Side-chain swaps in an antibody against ribosome-binding factor A

The target was bacterial ribosome-binding factor A: MHVKRADRVGVLVQREISDLLLTKIKDPRLDLVTITQVRISDNLQSARIYFCAAGGDERKESVLAGFHSAVGYLKRELGCRLELRNVPELKFIYDESFDRAAALNEVFETMHNETN

The starting binder was an antibody Fv, with one heavy and one light variable domain: VH: EVQLVESGGGLVQPGGSLRLSCAASGFYFEIYYMNWVRQAPGKGLEWVGEIKSKVDGYTTHYAESVKGRFTISRDDSKNSLYLQMNSLKTEDTAVYYCARSVTSIFVNPPPGINELPWGQGTTVTVSS VL: DIVMTQTPLSLSVTPGQPASISCKSSQSLVDSDGFTYLNWVLQKPGQSPQRLIYEVSKRASGVPDRFSGSGSGTDFTLKISRVEAEDVGVYYCMQDLKGLTFGQGTKLEIK

A model of the two together, with the target as the first chain:
Amino acid sequence: MHVKRADRVGVLVQREISDLLLTKIKDPRLDLVTITQVRISDNLQSARIYFCAAGGDERKESVLAGFHSAVGYLKRELGCRLELRNVPELKFIYDESFDRAAALNEVFETMHNETN
Amino acid sequence: EVQLVESGGGLVQPGGSLRLSCAASGFYFEIYYMNWVRQAPGKGLEWVGEIKSKVDGYTTHYAESVKGRFTISRDDSKNSLYLQMNSLKTEDTAVYYCARSVTSIFVNPPPGINELPWGQGTTVTVSS
Amino acid sequence: DIVMTQTPLSLSVTPGQPASISCKSSQSLVDSDGFTYLNWVLQKPGQSPQRLIYEVSKRASGVPDRFSGSGSGTDFTLKISRVEAEDVGVYYCMQDLKGLTFGQGTKLEIK
Repeated sequence: MHVKRADRVGVLVQREISDLLLTKIKDPRLDLVTITQVRISDNLQSARIYFCAAGGDERKESVLAGFHSAVGYLKRELGCRLELRNVPELKFIYDESFDRAAALNEVFETMHNETN
Repeated sequence: EVQLVESGGGLVQPGGSLRLSCAASGFYFEIYYMNWVRQAPGKGLEWVGEIKSKVDGYTTHYAESVKGRFTISRDDSKNSLYLQMNSLKTEDTAVYYCARSVTSIFVNPPPGINELPWGQGTTVTVSS
Repeated sequence: DIVMTQTPLSLSVTPGQPASISCKSSQSLVDSDGFTYLNWVLQKPGQSPQRLIYEVSKRASGVPDRFSGSGSGTDFTLKISRVEAEDVGVYYCMQDLKGLTFGQGTKLEIK
């Protein structure tokens, strides 16, 4: 199948942001944050960056504050690493599927404990 | 707890000036757009203007009814939003609220963060 | 500027009966991120406004499930399945895509 340019850029952006979070960014608010998906708009002007992190609402807002502090740096690094003339606008979207997976795991642990 | 507290309202004559303040607490103030909204006695809610976050250059936008007379500013180190009102008119009489809105880089924050808190408001009366 | 138009501007409802409020925007409220920036706000008598619904249909914390929102693009509806006495007040649709702009408000009263 023919892969759209936006889909290819999305895969690269996900990889590079994940690497930057792991290797360069020292902000503790961004510790243990996972980039789950990146979707680039068809006009290549925006990038939806889906992320997840464990914890309650205060923790999740702390992650948003970390991204807000880092977004300029992330854009510059993406432009450099991917050789982009125009870096898309970065928009961060909480991936609710992580919460559903955590809830499912708690049910599993409860069932396991009860069978003992 | 998320709180927004407006202050600085009062009685002023037409042509006068007044500066409103909004103190924010319980959230990361710096990552949100901030707004002023007003309500004249017996009327509906009217947007006054917006100031964006640092990453969008603190850009401001105003309703046509106040453009050129009102100036919005913020000080993220003090968790504070300001409205400087000049050349006040009787139709500016209202309760003024500050309100945060969708962040510059977040489009669907988690449910607990996606509240739109409002303060109690501060009353501005412009009359002779 | 995005203009929000509500109908009706006033409702008088017998307790236990449904109510419906319509809102139209002058522009699509869907952004390039795929989300729709439409909210419903209630101002009870003597109180500050409070949000009931965000993103068209999602209820804010503590909002009863008798409140539901629907719509897409430019046409939106708030429904109350069974109106209660505590529901009295003025209901506003509000967009937060470009600034915060409000409909004219719909005053809900109990018959």

The site spanned a target helix, bearing Glu61, Leu64, Ala65 and His68, and the neighboring strands, bearing Arg48, Lys91 and Phe92. The heavy chain's three binding loops, CDR-H1, CDR-H2 and CDR-H3, covered the helix, and CDR-H3 also paired its backbone with that of target Phe92. The light chain's CDR-L1 met the strands. Residues are numbered sequentially along each chain, without an antibody numbering scheme.

Nothing was tested at the bench, so all structures and effects on binding are predictions. A script chose the swaps, making each mutant from the best design so far and comparing the two.

The first mutant carried heavy Tyr28→Thr in CDR-H1, where the tyrosine lay against target Glu61, Ser62 and Ala65. In the computational screen, this swap was predicted to weaken binding. The mutant could not be placed reliably on the target, but a small threonine probably covered less of the helix than the ring had.

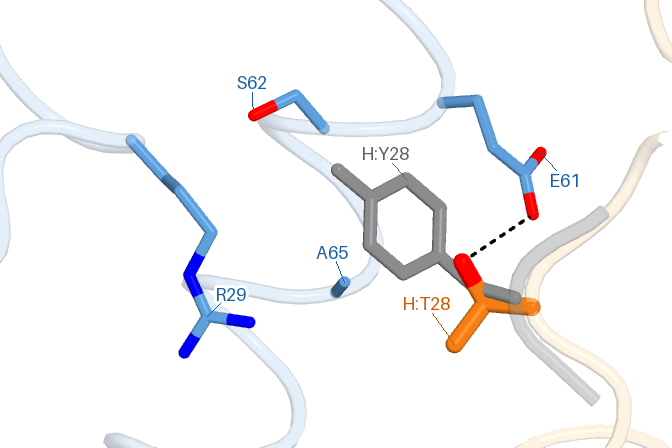
Heavy Tyr28→Thr near target Glu61, Ser62 and Ala65, with the old side chain gray, the new one orange and target residues blue. Dashes in these pictures mark polar contacts in a single prediction; the discussion ignores those that don't recur across predictions.

The next mutant combined heavy Asn108→Met with light Asp33→Gln. The asparagine, in CDR-H3, had no lasting target contact, while the aspartate made a backbone hydrogen bond with target Arg48 and rested against Lys91. When both were introduced, the predicted verdict was severe impairment. No trustworthy structure emerged. Removing a negative charge near two basic residues may have hurt, but neither swap was tried alone.

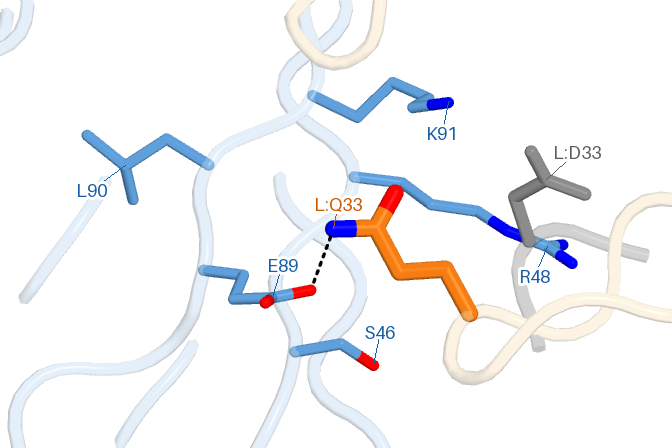
Light Asp33→Gln beside target Ser46, Arg48 and Lys91.

Heavy Glu30→Ser shortened a CDR-H1 residue that only grazed target His68. With this swap applied, modelled binding was greatly reduced. The mutant's position was uncertain, and so faint an original contact did not explain the loss.

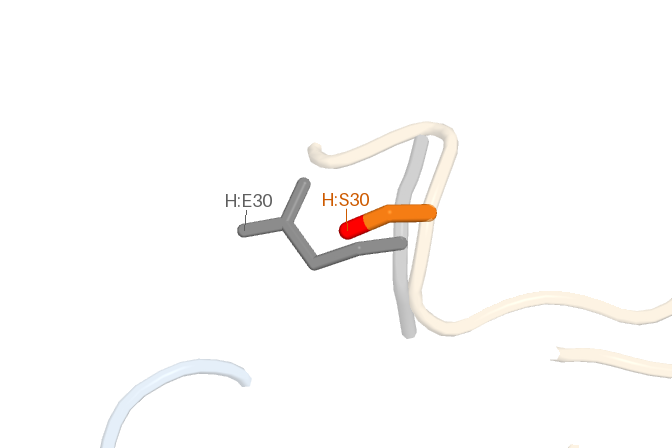
Heavy Glu30→Ser, with no target residue near enough to be drawn.

Heavy Ser104→Glu put a charge on a CDR-H3 residue that had no consistent partner on the target. Against the best design so far, it was predicted to be much weaker. Its new contacts could not be established. One possibility is that this part of the loop needed a small side chain.

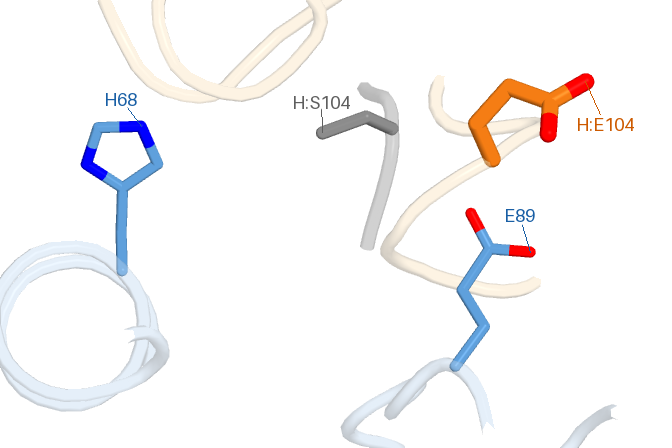
Heavy Ser104→Glu with target His68 and Glu89.

Further along CDR-H3, heavy Pro109→Arg replaced a proline that just brushed target Leu64. The screen predicted that this would weaken binding sharply, and it gave no dependable picture of the complex. Proline restricts the backbone, so a flexible arginine may have loosened the shape that presented its neighbors to the target.

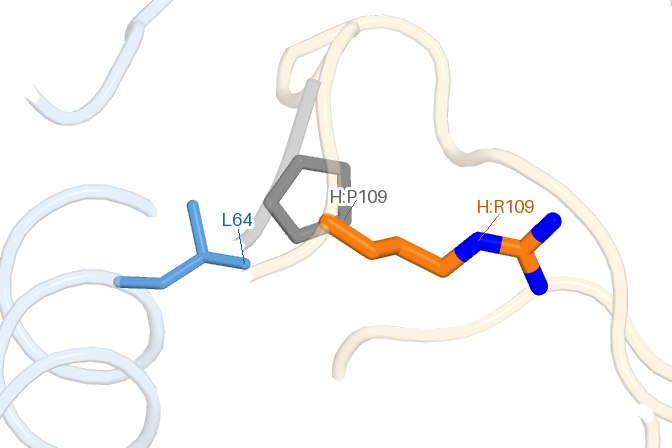
Heavy Pro109→Arg next to target Leu64.

Another mutant paired heavy Phe27→His with heavy Tyr28→Trp. The phenylalanine scarcely reached target Glu61, while the tyrosine covered Glu61, Ser62 and Ala65. Once the pair was introduced, the computed verdict was a large impairment, with no clear binding geometry. Histidine's polarity or tryptophan's bulk could have disturbed CDR-H1, and their effects could not be separated.

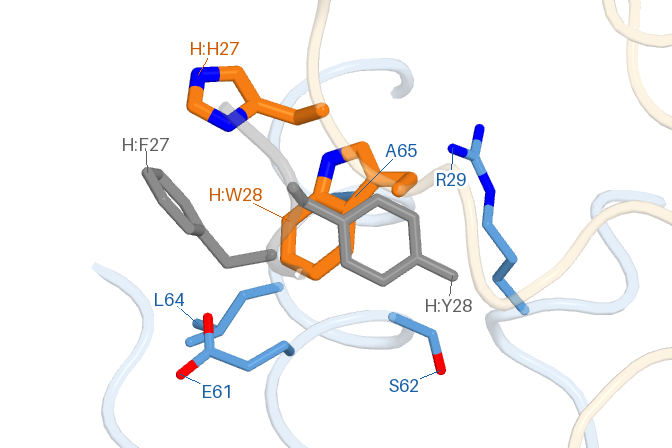
Heavy Phe27→His and Tyr28→Trp near target Glu61, Ser62, Leu64 and Ala65.

Heavy Glu30→Tyr and heavy Ser104→Ile came together, replacing a glutamate at the fringe of target His68 and a serine without a regular contact. With both applied, binding was expected to fall steeply. No reliable contacts were available to explain it. Each position had also fared poorly with a quite different replacement, which hinted that the original residues supported their loops.

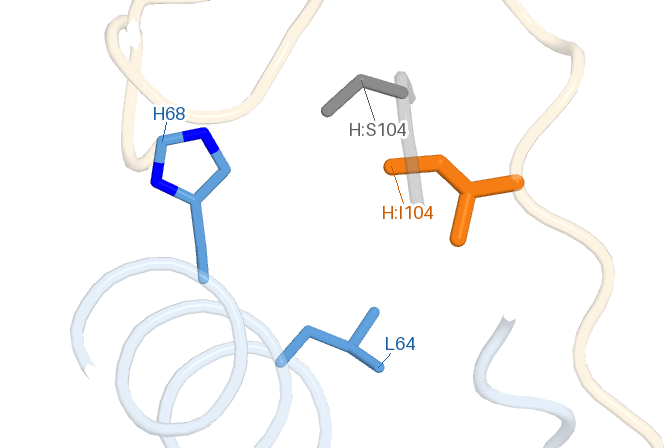
Heavy Ser104→Ile, with the mutant overlaid on the earlier design's pose, near target Leu64 and His68.

Heavy Gly112→Asn added a side chain where CDR-H3 skimmed target Asp57. Compared with the best design so far, it came out far weaker in the prediction, and its placement was unresolved. Glycine permits tight turns and close approaches, either of which the loop might have needed here.

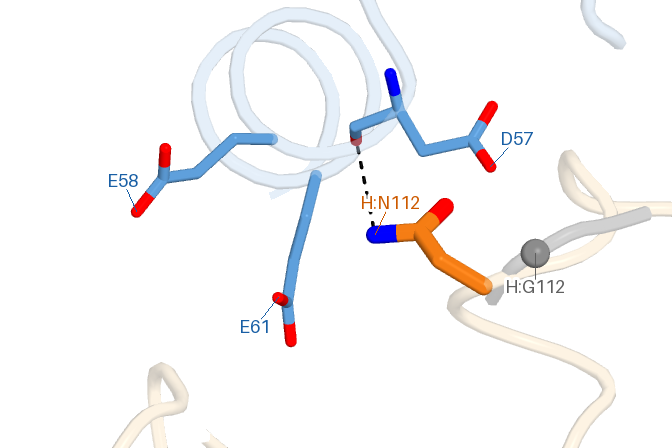
Heavy Gly112→Asn beside target Asp57, Glu58 and Glu61.

In CDR-H2, heavy Ser53→Thr altered a residue that hydrogen-bonded to target His68. In the screen, the swap was predicted to strengthen binding, and this mutant replaced the starting binder as the best design so far. Threonine kept the same hydrogen bond, so the contacts alone did not explain the gain. Its extra methyl group may have helped hold the hydroxyl toward the histidine.

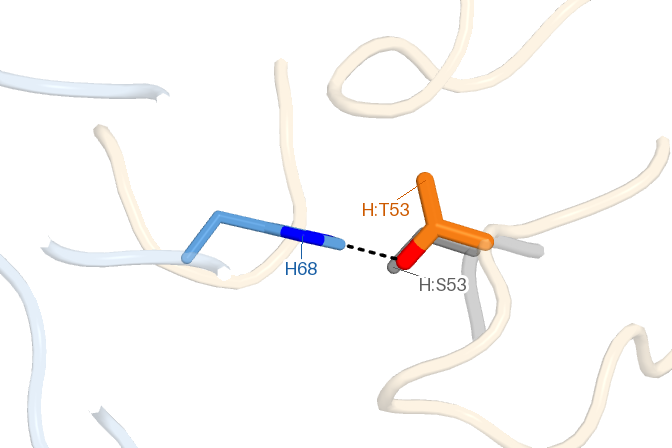
Heavy Ser53→Thr next to target His68.

With heavy Thr53 carried forward, heavy Tyr28→Ile replaced the ring lying on target Glu61, Ser62 and Ala65. When it was introduced, the predicted verdict was essentially no change, and the swap was not kept. Isoleucine lost Ser62, still leaned on Glu61 and Ala65, and added a backbone hydrogen bond with Glu61. The gain and loss plausibly cancelled.

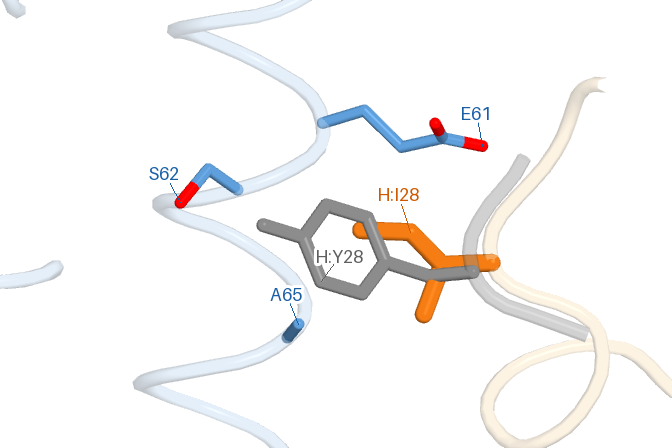
Heavy Tyr28→Ile with target Glu61, Ser62 and Ala65.

Heavy Tyr28→Thr was then tried on the Thr53 design, taking the same ring off the same three target residues. With it applied, predicted binding was greatly reduced. Threonine made the backbone hydrogen bond with target Glu61 and nestled against that residue, as isoleucine had, but missed Ala65. The comparison suggested that this position needed enough nonpolar bulk to cover the alanine.

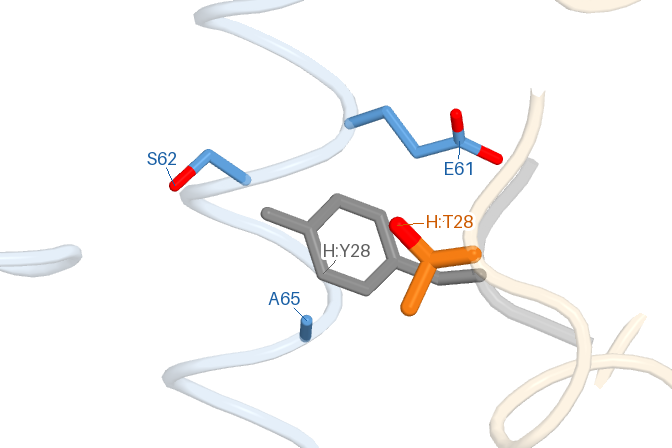
Heavy Tyr28→Thr with target Glu61, Ser62 and Ala65.

The following mutant joined heavy Tyr28→Ile to heavy Thr103→Pro. The tyrosine sat on the target helix as before, and the CDR-H3 threonine had no persistent contact. Against the best design so far, the pair was predicted to be stronger, and both swaps were carried forward.

Heavy Ile28 again met target Glu61 and Ala65, while Pro103 found no steady partner. Elsewhere, heavy Ser104 gained a backbone hydrogen bond with target Lys91, and heavy Thr53 and Phe106 settled against target His68. In exchange, heavy Val55 lost its packing with target Val71, as did heavy Ile105 with target Phe67 and Phe92. Since isoleucine alone had been neutral, the proline probably made the difference, by itself or together with Ile28, perhaps by stiffening CDR-H3 in a useful shape.

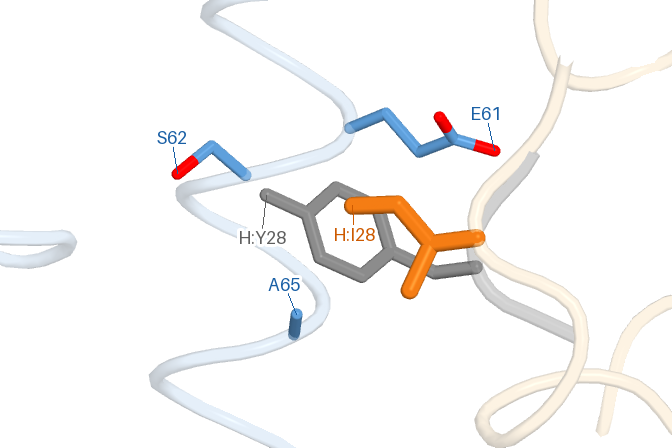
Heavy Tyr28→Ile in the double mutant, beside target Glu61, Ser62 and Ala65.

Heavy Phe27→Leu changed a residue in marginal contact with target Glu61. The screen predicted that binding would stay about the same, so phenylalanine remained. Leucine touched the glutamate just as lightly, suggesting that a hydrophobic side chain could serve here without being aromatic.

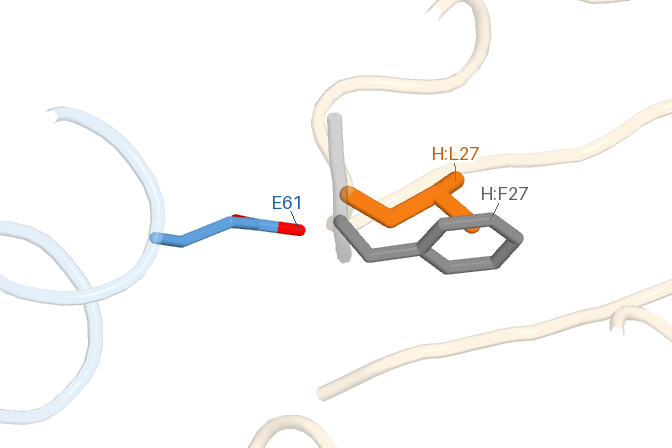
Heavy Phe27→Leu near target Glu61.

Heavy Phe106→Trp was combined with light Phe35→Glu. The heavy phenylalanine pressed against target Leu64 and His68, while the light one by then only brushed target Arg48 and Ile93. When both were introduced, the computed verdict was severe impairment. The tryptophan kept Leu64 but lost His68, the glutamate formed a salt bridge with Arg48, and heavy Ile105 regained its packing against target Phe92. The larger ring may have fitted poorly, or the glutamate may have paid too much for shedding water, but neither could be singled out.

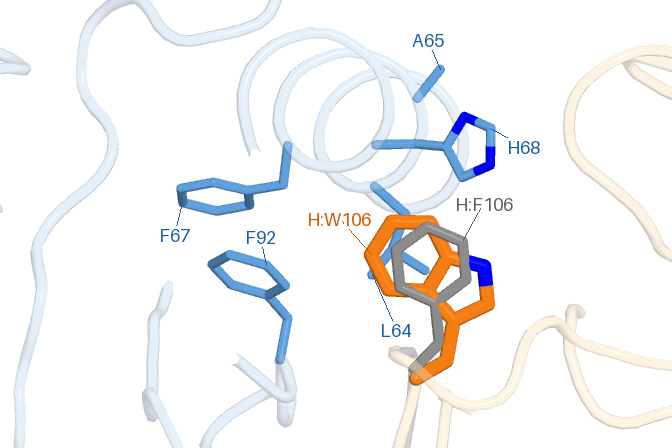
Heavy Phe106→Trp among target Leu64, Phe67, His68 and Phe92.

The best design overall carried heavy Tyr28→Ile, Ser53→Thr and Thr103→Pro. It was predicted to bind far better than the start, with moderate confidence in its modelled interface.

Its sequence was: VH: EVQLVESGGGLVQPGGSLRLSCAASGFIFEIYYMNWVRQAPGKGLEWVGEIKTKVDGYTTHYAESVKGRFTISRDDSKNSLYLQMNSLKTEDTAVYYCARSVPSIFVNPPPGINELPWGQGTTVTVSS VL: DIVMTQTPLSLSVTPGQPASISCKSSQSLVDSDGFTYLNWVLQKPGQSPQRLIYEVSKRASGVPDRFSGSGSGTDFTLKISRVEAEDVGVYYCMQDLKGLTFGQGTKLEIK

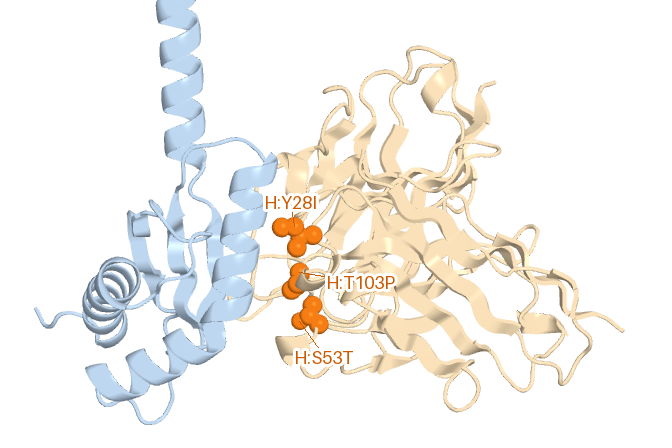
The whole final complex, with the target pale blue, the binder pale orange and side chains that differ from the start as orange spheres.

For this target, the predictions favored hydrophobic cover along the helix, anchored by a few hydrogen bonds. Target His68 was surrounded by heavy Ile31, Val55, Ile105 and Phe106, and threonine was preferred to serine as its hydrogen-bonding partner at heavy 53. Target Glu61 took hydrogen bonds from heavy Tyr32 and Ile28, while heavy Pro110 and Ile113 lay against target Lys60. Heavy 28 did best with a side chain that reached target Ala65, such as isoleucine or tyrosine.

Along the strands, the favored design paired the backbones of heavy Ile105 and Val107 with target Phe92 and set acidic light Asp31 and Asp33 beside target Lys91. Residues with little side-chain contact also seemed to count: the predictions favored heavy Glu30, Pro103, Ser104, Pro109 and Gly112. They argued against threonine at heavy 28, a larger residue at heavy 104, and giving up the loop's Pro109 or Gly112. More tentatively, because the evidence came from paired swaps, they discouraged neutralizing light Asp33, enlarging heavy Phe106 or making light Phe35 acidic, even for a new salt bridge.